Client: My target is 7,8-dihydroneopterin aldolase from Chloroflexota: MSDKIVITGLQFHMPIGVSAAEREVGQRLRVDMEVSLDLSRAGASDVLEDTVSYAELVDTVLAVAAEMQPRLVEHLAERLAEAILARFPVEQVWLRLLKTPPPLPAAIEAAGVEIVRNA

My starting binder is this nanobody: QVQLVESGGGLVQAGGSLKVSCAASGRTSSITMMAWFRQAPGKEREFVSGILGDWLTFYADSVKGRFTISRDNTKNTVSLQMDSLKPEDTAVYYCAARTKRRSSFSRPSNYDYWGQGTQVTVSS

Predicted complex (target, then binder):
Amino acid sequence: MSDKIVITGLQFHMPIGVSAAEREVGQRLRVDMEVSLDLSRAGASDVLEDTVSYAELVDTVLAVAAEMQPRLVEHLAERLAEAILARFPVEQVWLRLLKTPPPLPAAIEAAGVEIVRNA
Amino acid sequence: QVQLVESGGGLVQAGGSLKVSCAASGRTSSITMMAWFRQAPGKEREFVSGILGDWLTFYADSVKGRFTISRDNTKNTVSLQMDSLKPEDTAVYYCAARTKRRSSFSRPSNYDYWGQGTQVTVSS
Repeated sequence: MSDKIVITGLQFHMPIGVSAAEREVGQRLRVDMEVSLDLSRAGASDVLEDTVSYAELVDTVLAVAAEMQPRLVEHLAERLAEAILARFPVEQVWLRLLKTPPPLPAAIEAAGVEIVRNA
Repeated sequence: QVQLVESGGGLVQAGGSLKVSCAASGRTSSITMMAWFRQAPGKEREFVSGILGDWLTFYADSVKGRFTISRDNTKNTVSLQMDSLKPEDTAVYYCAARTKRRSSFSRPSNYDYWGQGTQVTVSS
């Protein structure tokens, strides 16, 4: 059973959407993320270098958001997972990426994607 | 087996600009991140800037807004454009690459390959 570092409810605003008008306005997004790695070494040693900092995970998500103007949440989710897996010694990334609210005529609290990617 | 060679260092007046470049050769497809570090006399090597893949960039606070890291289409050369240079930027600049994933990118020990360095001197 894999241990996880958990981030819940990371919110930010960024250019995203199929149309140029949507990207100009931007969308509020929420990321929930779990990254899997063995935490027992850090648990025993109390040494930061033996784990992955959730602050650095957050910084990476925000760096990706600052560098991109994607059309699709699927593409953004893929890039987020790619960046996390490339930077950190983690086995798996689960993430849920939601527009909150989505730009629809219906009253929906959130809509988006959930993906799992392995190292 | 990755070899890194820096170029482009030199002497420049304060307020000026300089570009340093790093050419990578060997098994470059295994590189996940490339970075620039610098070391002034009597100081420890410190992180300056890094690029994950060919697009996601990071900067030390002391250089943010003045320095720009980039990687070319071939992903074999990484450049650091340094604008608004200050005497405090005087150092040997080292190119570094890692093939293993590590939590921190600002620690020199997390990089597997290093160039020999190029001197940047900013006169007041």

Where does it sit?

Consultant: Against a helical surface and neighboring loops. Its CDR2 loop covers the target's A63, V64, E67, A83 and A86, while CDR3 reaches E49, V52, E56 and the stretch around R87. Numbering is sequential along each chain, without an antibody scheme. All structures and binding changes here are computed predictions, not measurements.

Client: Do R101L, F105Y and R107H make the binder less effective?

Consultant: Yes, it is predicted to be less effective. Binder R101 hydrogen-bonds to the backbone of target L85, F88 and V90, and binder R107 forms a salt bridge with target E49. Leucine cannot make such bonds, and histidine is shorter and mostly neutral. Either loss may matter, but the mutant has no reliable pose to inspect.

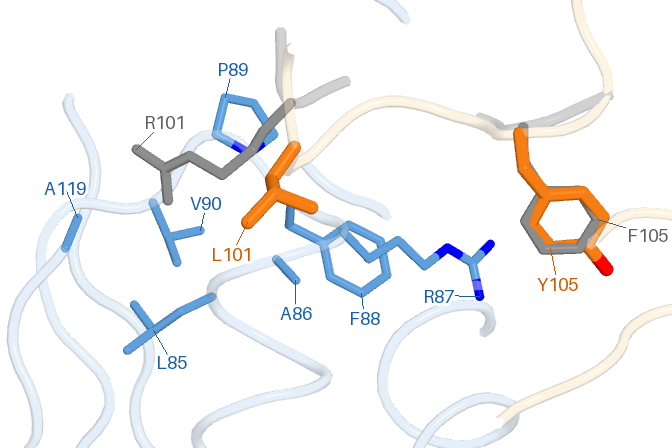
R101L and F105Y, overlaid on the earlier pose near target L85 to V90, with old side chains gray, new ones orange and target residues blue. Each close-up shows one of several predicted models, with close polar atoms joined by dashes; some don't hold up in repeat predictions, and the text doesn't count them.

Client: Is binding preserved with T32P, F58Y, S103N and F105Y?

Consultant: Preserved and improved, in the prediction. Binder Y58 trades packing on target A63 for hydrogen bonds to T60 and R87, which its added hydroxyl allows. Binder N103 gives up serine's bond to target E56 and bonds to the S53 backbone and R87. P32 and Y105 keep their predecessors' contacts. The new bonds may explain the gain, and all four edits carry forward.

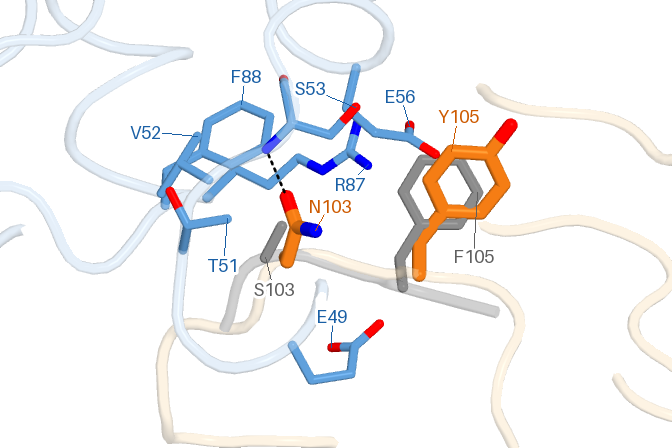
S103N and F105Y beside target V52, S53, E56 and R87.

Client: Does a mutant with R98E, R101Y and N103M bind more tightly than the best design so far?

Consultant: No, far less tightly, by prediction, and its placement is uncertain. Glutamate at binder 98 might seem a good partner for target R87. However, the other edits remove the arginine and asparagine side chains that can bond to the target's backbone, which may outweigh any attraction.

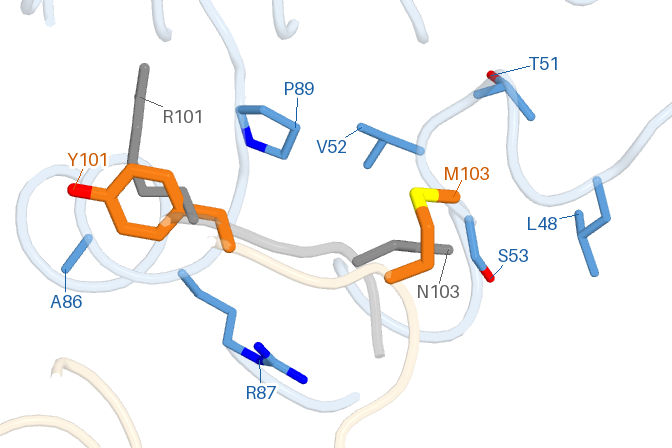
R101Y and N103M near target V52, S53, R87 and P89.

Client: What do G53L and R102K do to the interaction?

Consultant: They are predicted to tighten it. Binder G53 has no lasting contact, whereas leucine packs against target E82 and A86. Binder K102 keeps arginine's bond to target R87, which joins the two backbones. The added packing is the likelier cause, though the edits come together. Both are kept.

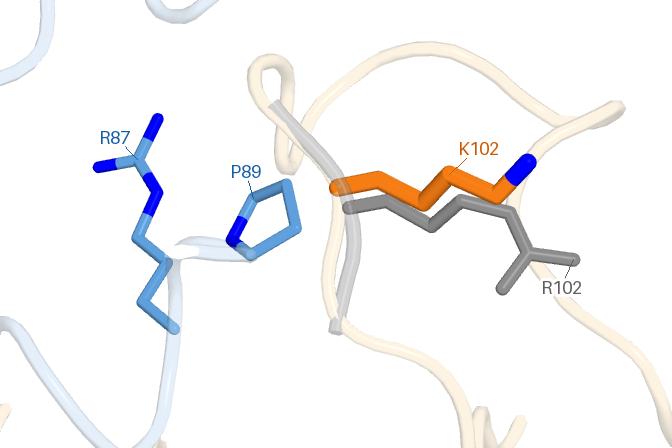
R102K next to target R87 and P89.

Client: Would ordering T57Q, S104Y and Y105G give me a better binder?

Consultant: No, expect a worse one. Binder Q57 touches target E67 without threonine's hydrogen bond, and G105 loses most of the ring's packing on target R87. Binder Y104 gains contact with target L48 and E56, apparently too little to compensate.

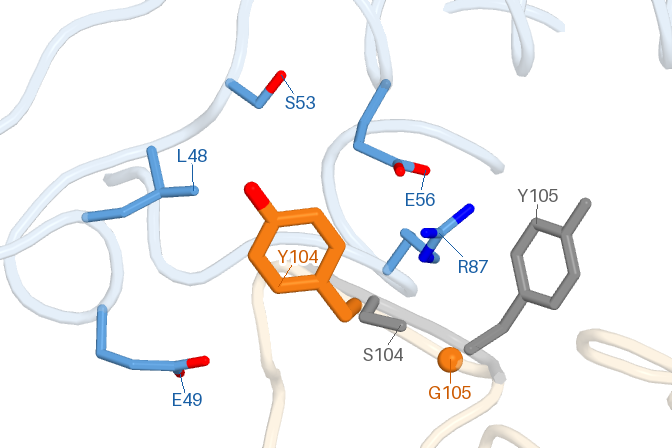
S104Y and Y105G among target L48, E56 and R87.

Client: Is a mutant with P32D, L56F and R98G predicted to bind more strongly?

Consultant: No, it appears to bind much more weakly, with no dependable pose. Binder L56 rests on target A63 and V64, where a rigid ring may fit poorly. Aspartate at 32 adds charge near an acidic helix, and glycine at 98 could make CDR3 floppier. These possibilities can't be separated here.

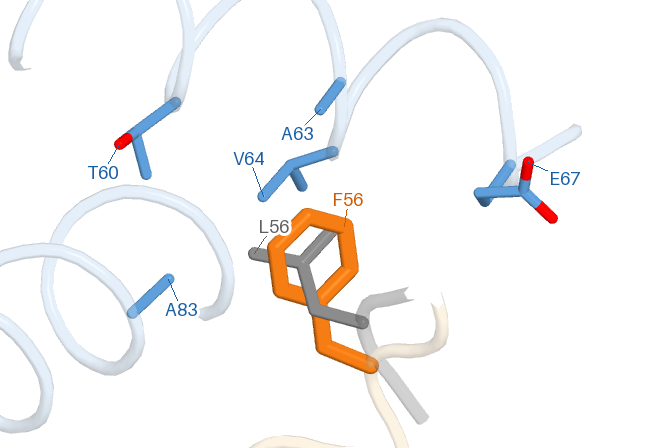
L56F facing target A63, V64 and E67.

Client: Do L53G, K102R, N103S and Y105K make the binder less effective?

Consultant: No, it is predicted to be about equally effective. Binder G53 loses leucine's packing, while R102 and S103 keep their backbone bonds to target R87. Binder K105 forms salt bridges with target E56 and D59, but also lies near the positive R87. Gains and losses may cancel, and the best design so far stays.

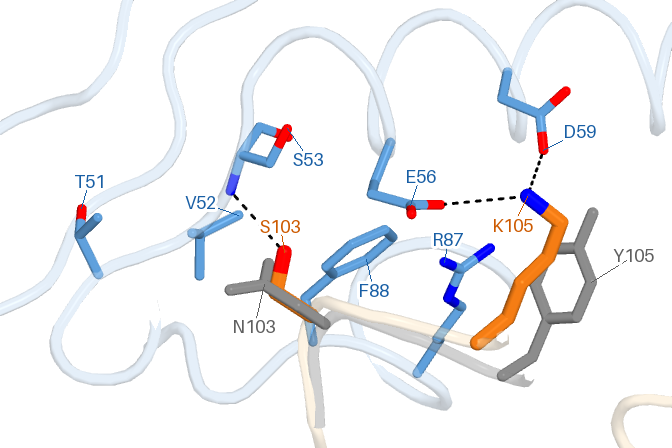
N103S and Y105K near target S53, E56, D59 and R87.

Client: Is binding preserved with L52E, W55Q, R101Y and Y105D?

Consultant: No, predicted binding falls sharply, and no pose is trustworthy. Binder L52 packs on target A83, A86 and R87, W55 on V64, R79 and A83, and Y105 on R87. All three become polar or charged, while R101's hydrogen-bonding tip disappears. Several supports probably fail together.

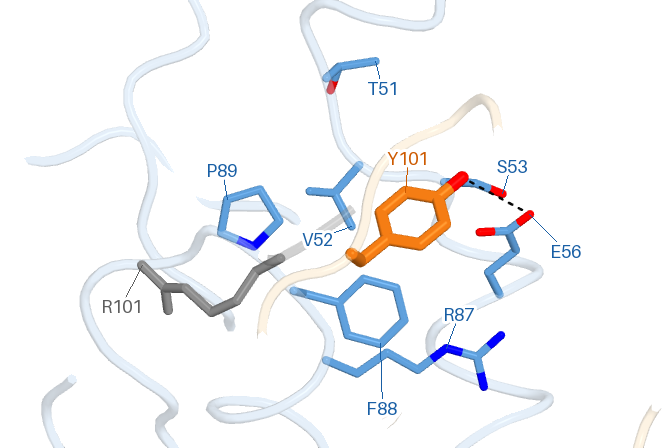
R101Y near target R87, F88 and P89.

Client: With L52D, T57G, Y58F and K102R, is binding tighter than in the best design so far?

Consultant: Yes, it is modelled as tighter. Binder D52 swaps leucine's packing for a salt bridge with target R87, F58 packs on that arginine, and R98 bonds to its backbone again, as in the starting design. This may outweigh the hydrogen bonds lost at binder 57, 58 and 102. Evidently a design can improve without threonine's bond to target E67. All four edits carry forward.

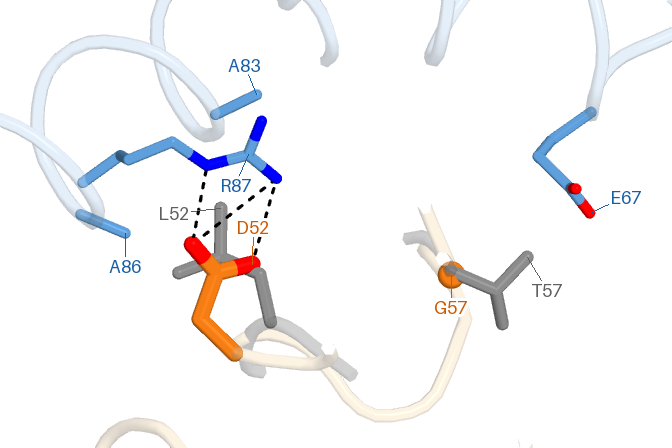
L52D and T57G with target E67, A83, A86 and R87.

Client: What do G57L and R101A do to the interaction?

Consultant: They are predicted to loosen it greatly. Binder L57 gains packing on target E67, and A101 still touches R87, F88 and P89. But arginine's bonds to the backbone of target L85 and F88 vanish. Every mutant replacing R101 so far fares worse, which points to those bonds, although other edits always accompany the change.

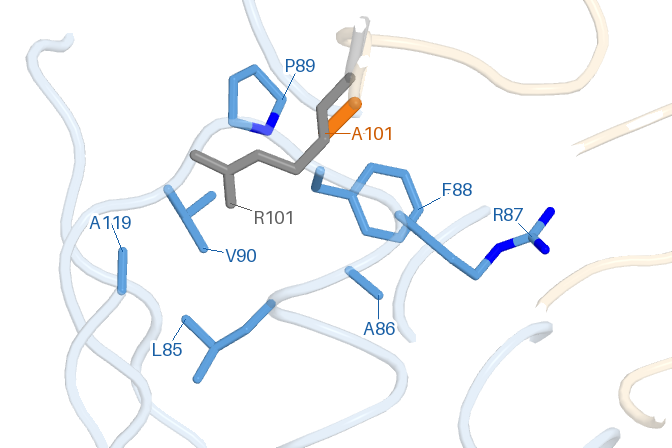
R101A beside the target stretch from L85 to V90.

Client: Would ordering R98G and N103S give me a better binder?

Consultant: No, the prediction is a far worse one, without a credible pose. Binder R98 bonds to the backbone of target R87, and N103 to that of E49. Serine at 103 is tolerated in earlier designs, while R98G also appears in another steep decline, so I suspect the glycine more.

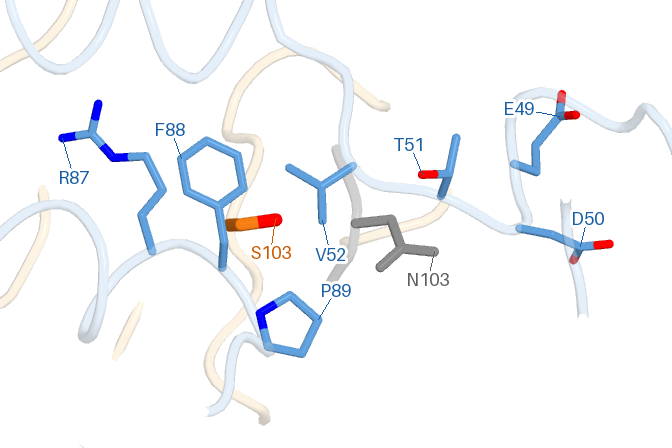
N103S, overlaid on the earlier pose, near target E49, T51 and V52.

Client: Is a mutant with D52E, L56I, R102K and S104G predicted to bind more strongly?

Consultant: No, it appears to bind much more weakly. Yet binder E52 keeps the salt bridge to target R87, I56 still packs on A63 and V64, and K102 remains peripheral. Binder G104 still bonds to target E56, now through its backbone. The contacts don't explain so large a drop.

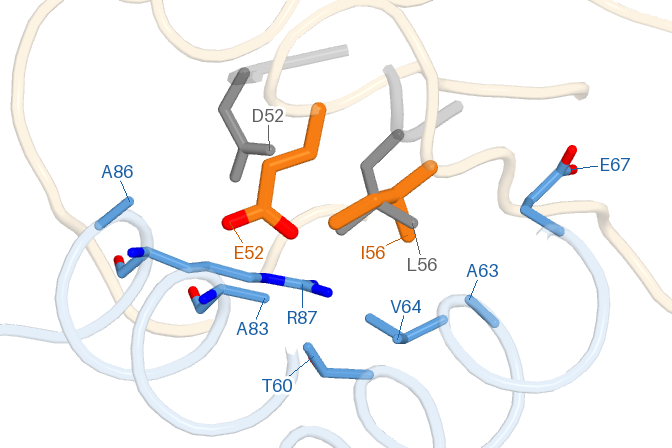
L56I and D52E against target A63, V64, A86 and R87.

Client: Do D52L, F58Y and R102P make the binder less effective?

Consultant: No, it is predicted to be more effective, and the pose shifts. Binder L52 trades the salt bridge for packing on target A83, A86 and R87, Y58 moves onto A63, and W55 bonds to E82. Where R102 only grazes the target, P102 packs on E49, V52 and P89; its compact ring may suit that partly nonpolar spot. Binder K100 now holds R101's former place at target L85. All three edits are kept.

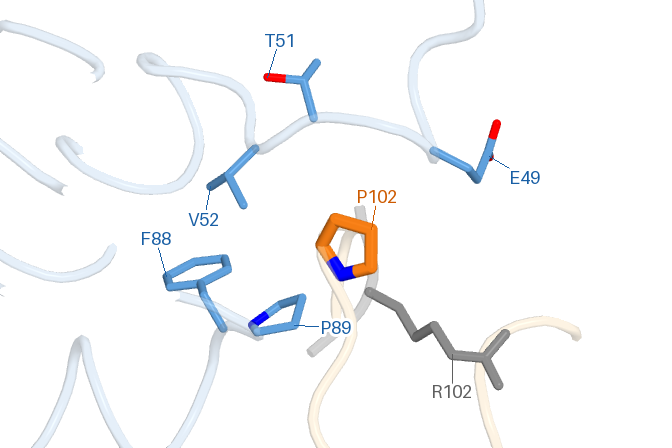
R102P near target E49, V52 and P89, with the old binder overlaid on the new pose.

Client: Is binding preserved with G57T and P102R?

Consultant: No, predicted binding is reduced. Binder T57 regains its bond to target E67, R102 its backbone bond to R87, and R101 returns to L85. But proline's packing goes, as does binder W55's bond to target E82. The restored bonds seem worth less than the shifted arrangement.

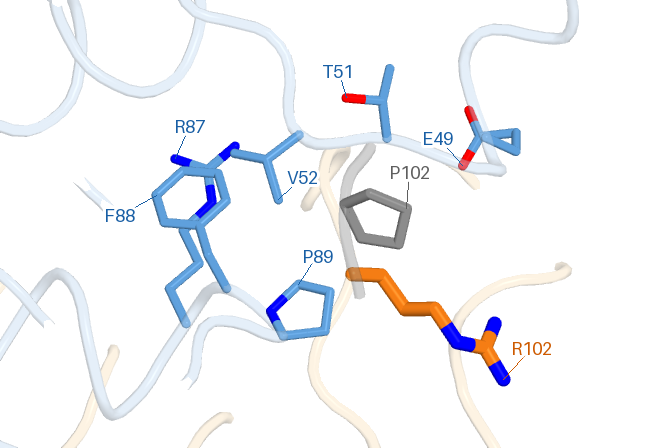
P102R among target E49, V52, R87 and P89.

Client: Does a mutant with L52W and Y58R bind more tightly than the best design so far?

Consultant: No, it is computed to bind far less tightly, with no settled pose. Tryptophan may be too bulky for binder L52's place against target A83, A86 and R87. Arginine at binder 58 removes the ring resting on target A63 and could repel R87.

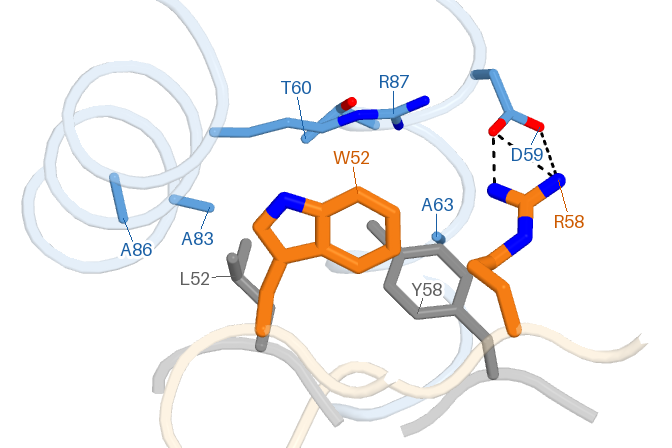
L52W and Y58R near target A63, A83, A86 and R87.

Client: What do K100I, S104Y and Y105S do to the interaction?

Consultant: They are predicted to loosen it severely, leaving the pose unresolved. Binder K100 bonds to the backbone of target L85 and packs along A86 to P89, and isoleucine has no side-chain donor for that bond. Binder S105 also lacks the ring that lies on target R87, while Y104 adds bulk. Any of these could contribute.

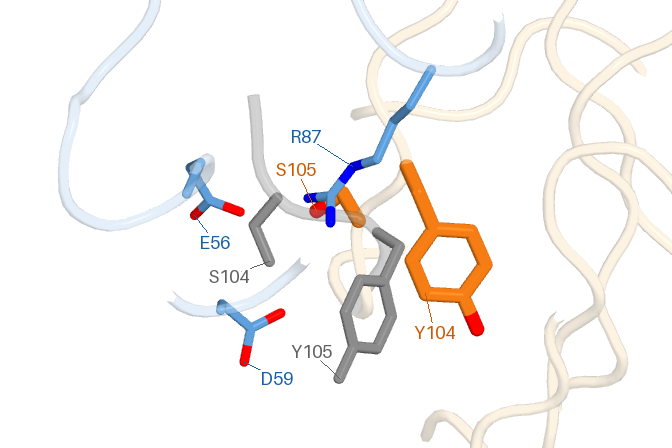
S104Y and Y105S, overlaid on the earlier pose, near target E56, D59 and R87.

Client: Which design is best overall?

Consultant: The one from the D52L, F58Y and R102P mutant. Relative to the start it carries T32P, G53L, T57G, F58Y, R102P, S103N and F105Y, and it is predicted to bind far better, with a confidently modelled interface.

Its sequence is: QVQLVESGGGLVQAGGSLKVSCAASGRTSSIPMMAWFRQAPGKEREFVSGILLDWLGYYADSVKGRFTISRDNTKNTVSLQMDSLKPEDTAVYYCAARTKRPNSYSRPSNYDYWGQGTQVTVSS

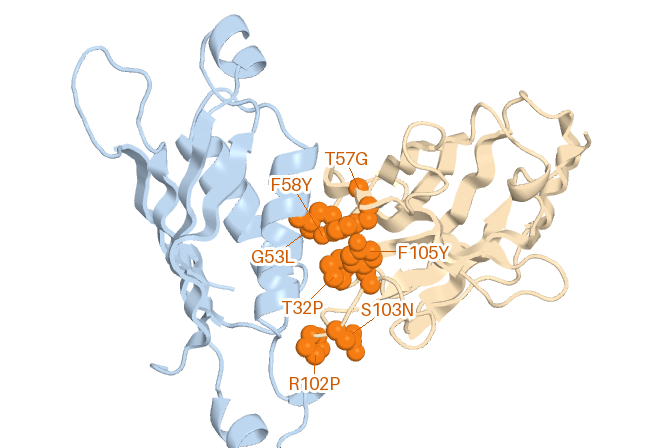
The final complex, with the target pale blue, the binder pale orange and side chains that differ from the start as orange spheres.

Client: So what does this target want from a binder?

Consultant: The predictions favor a long, positive side chain bonding to the target's backbone near L85, supplied by binder R101 or, after the shift, K100. On the helices they favor nonpolar cover: L52 and L53 around target A83 and A86, W55 and L56 around V64, and a ring at binder 58. Aspartate at 52, paired with target R87, is a workable alternative. They also favor P102 against target V52 and P89, and Y105 on R87, though lysine there appears tolerable.

They disfavor mutants that replace binder R98, K100 or R101, put tryptophan or glutamate at 52, or alter W55, L56 or S104. Because every mutant combines edits, these preferences for individual positions remain inferences.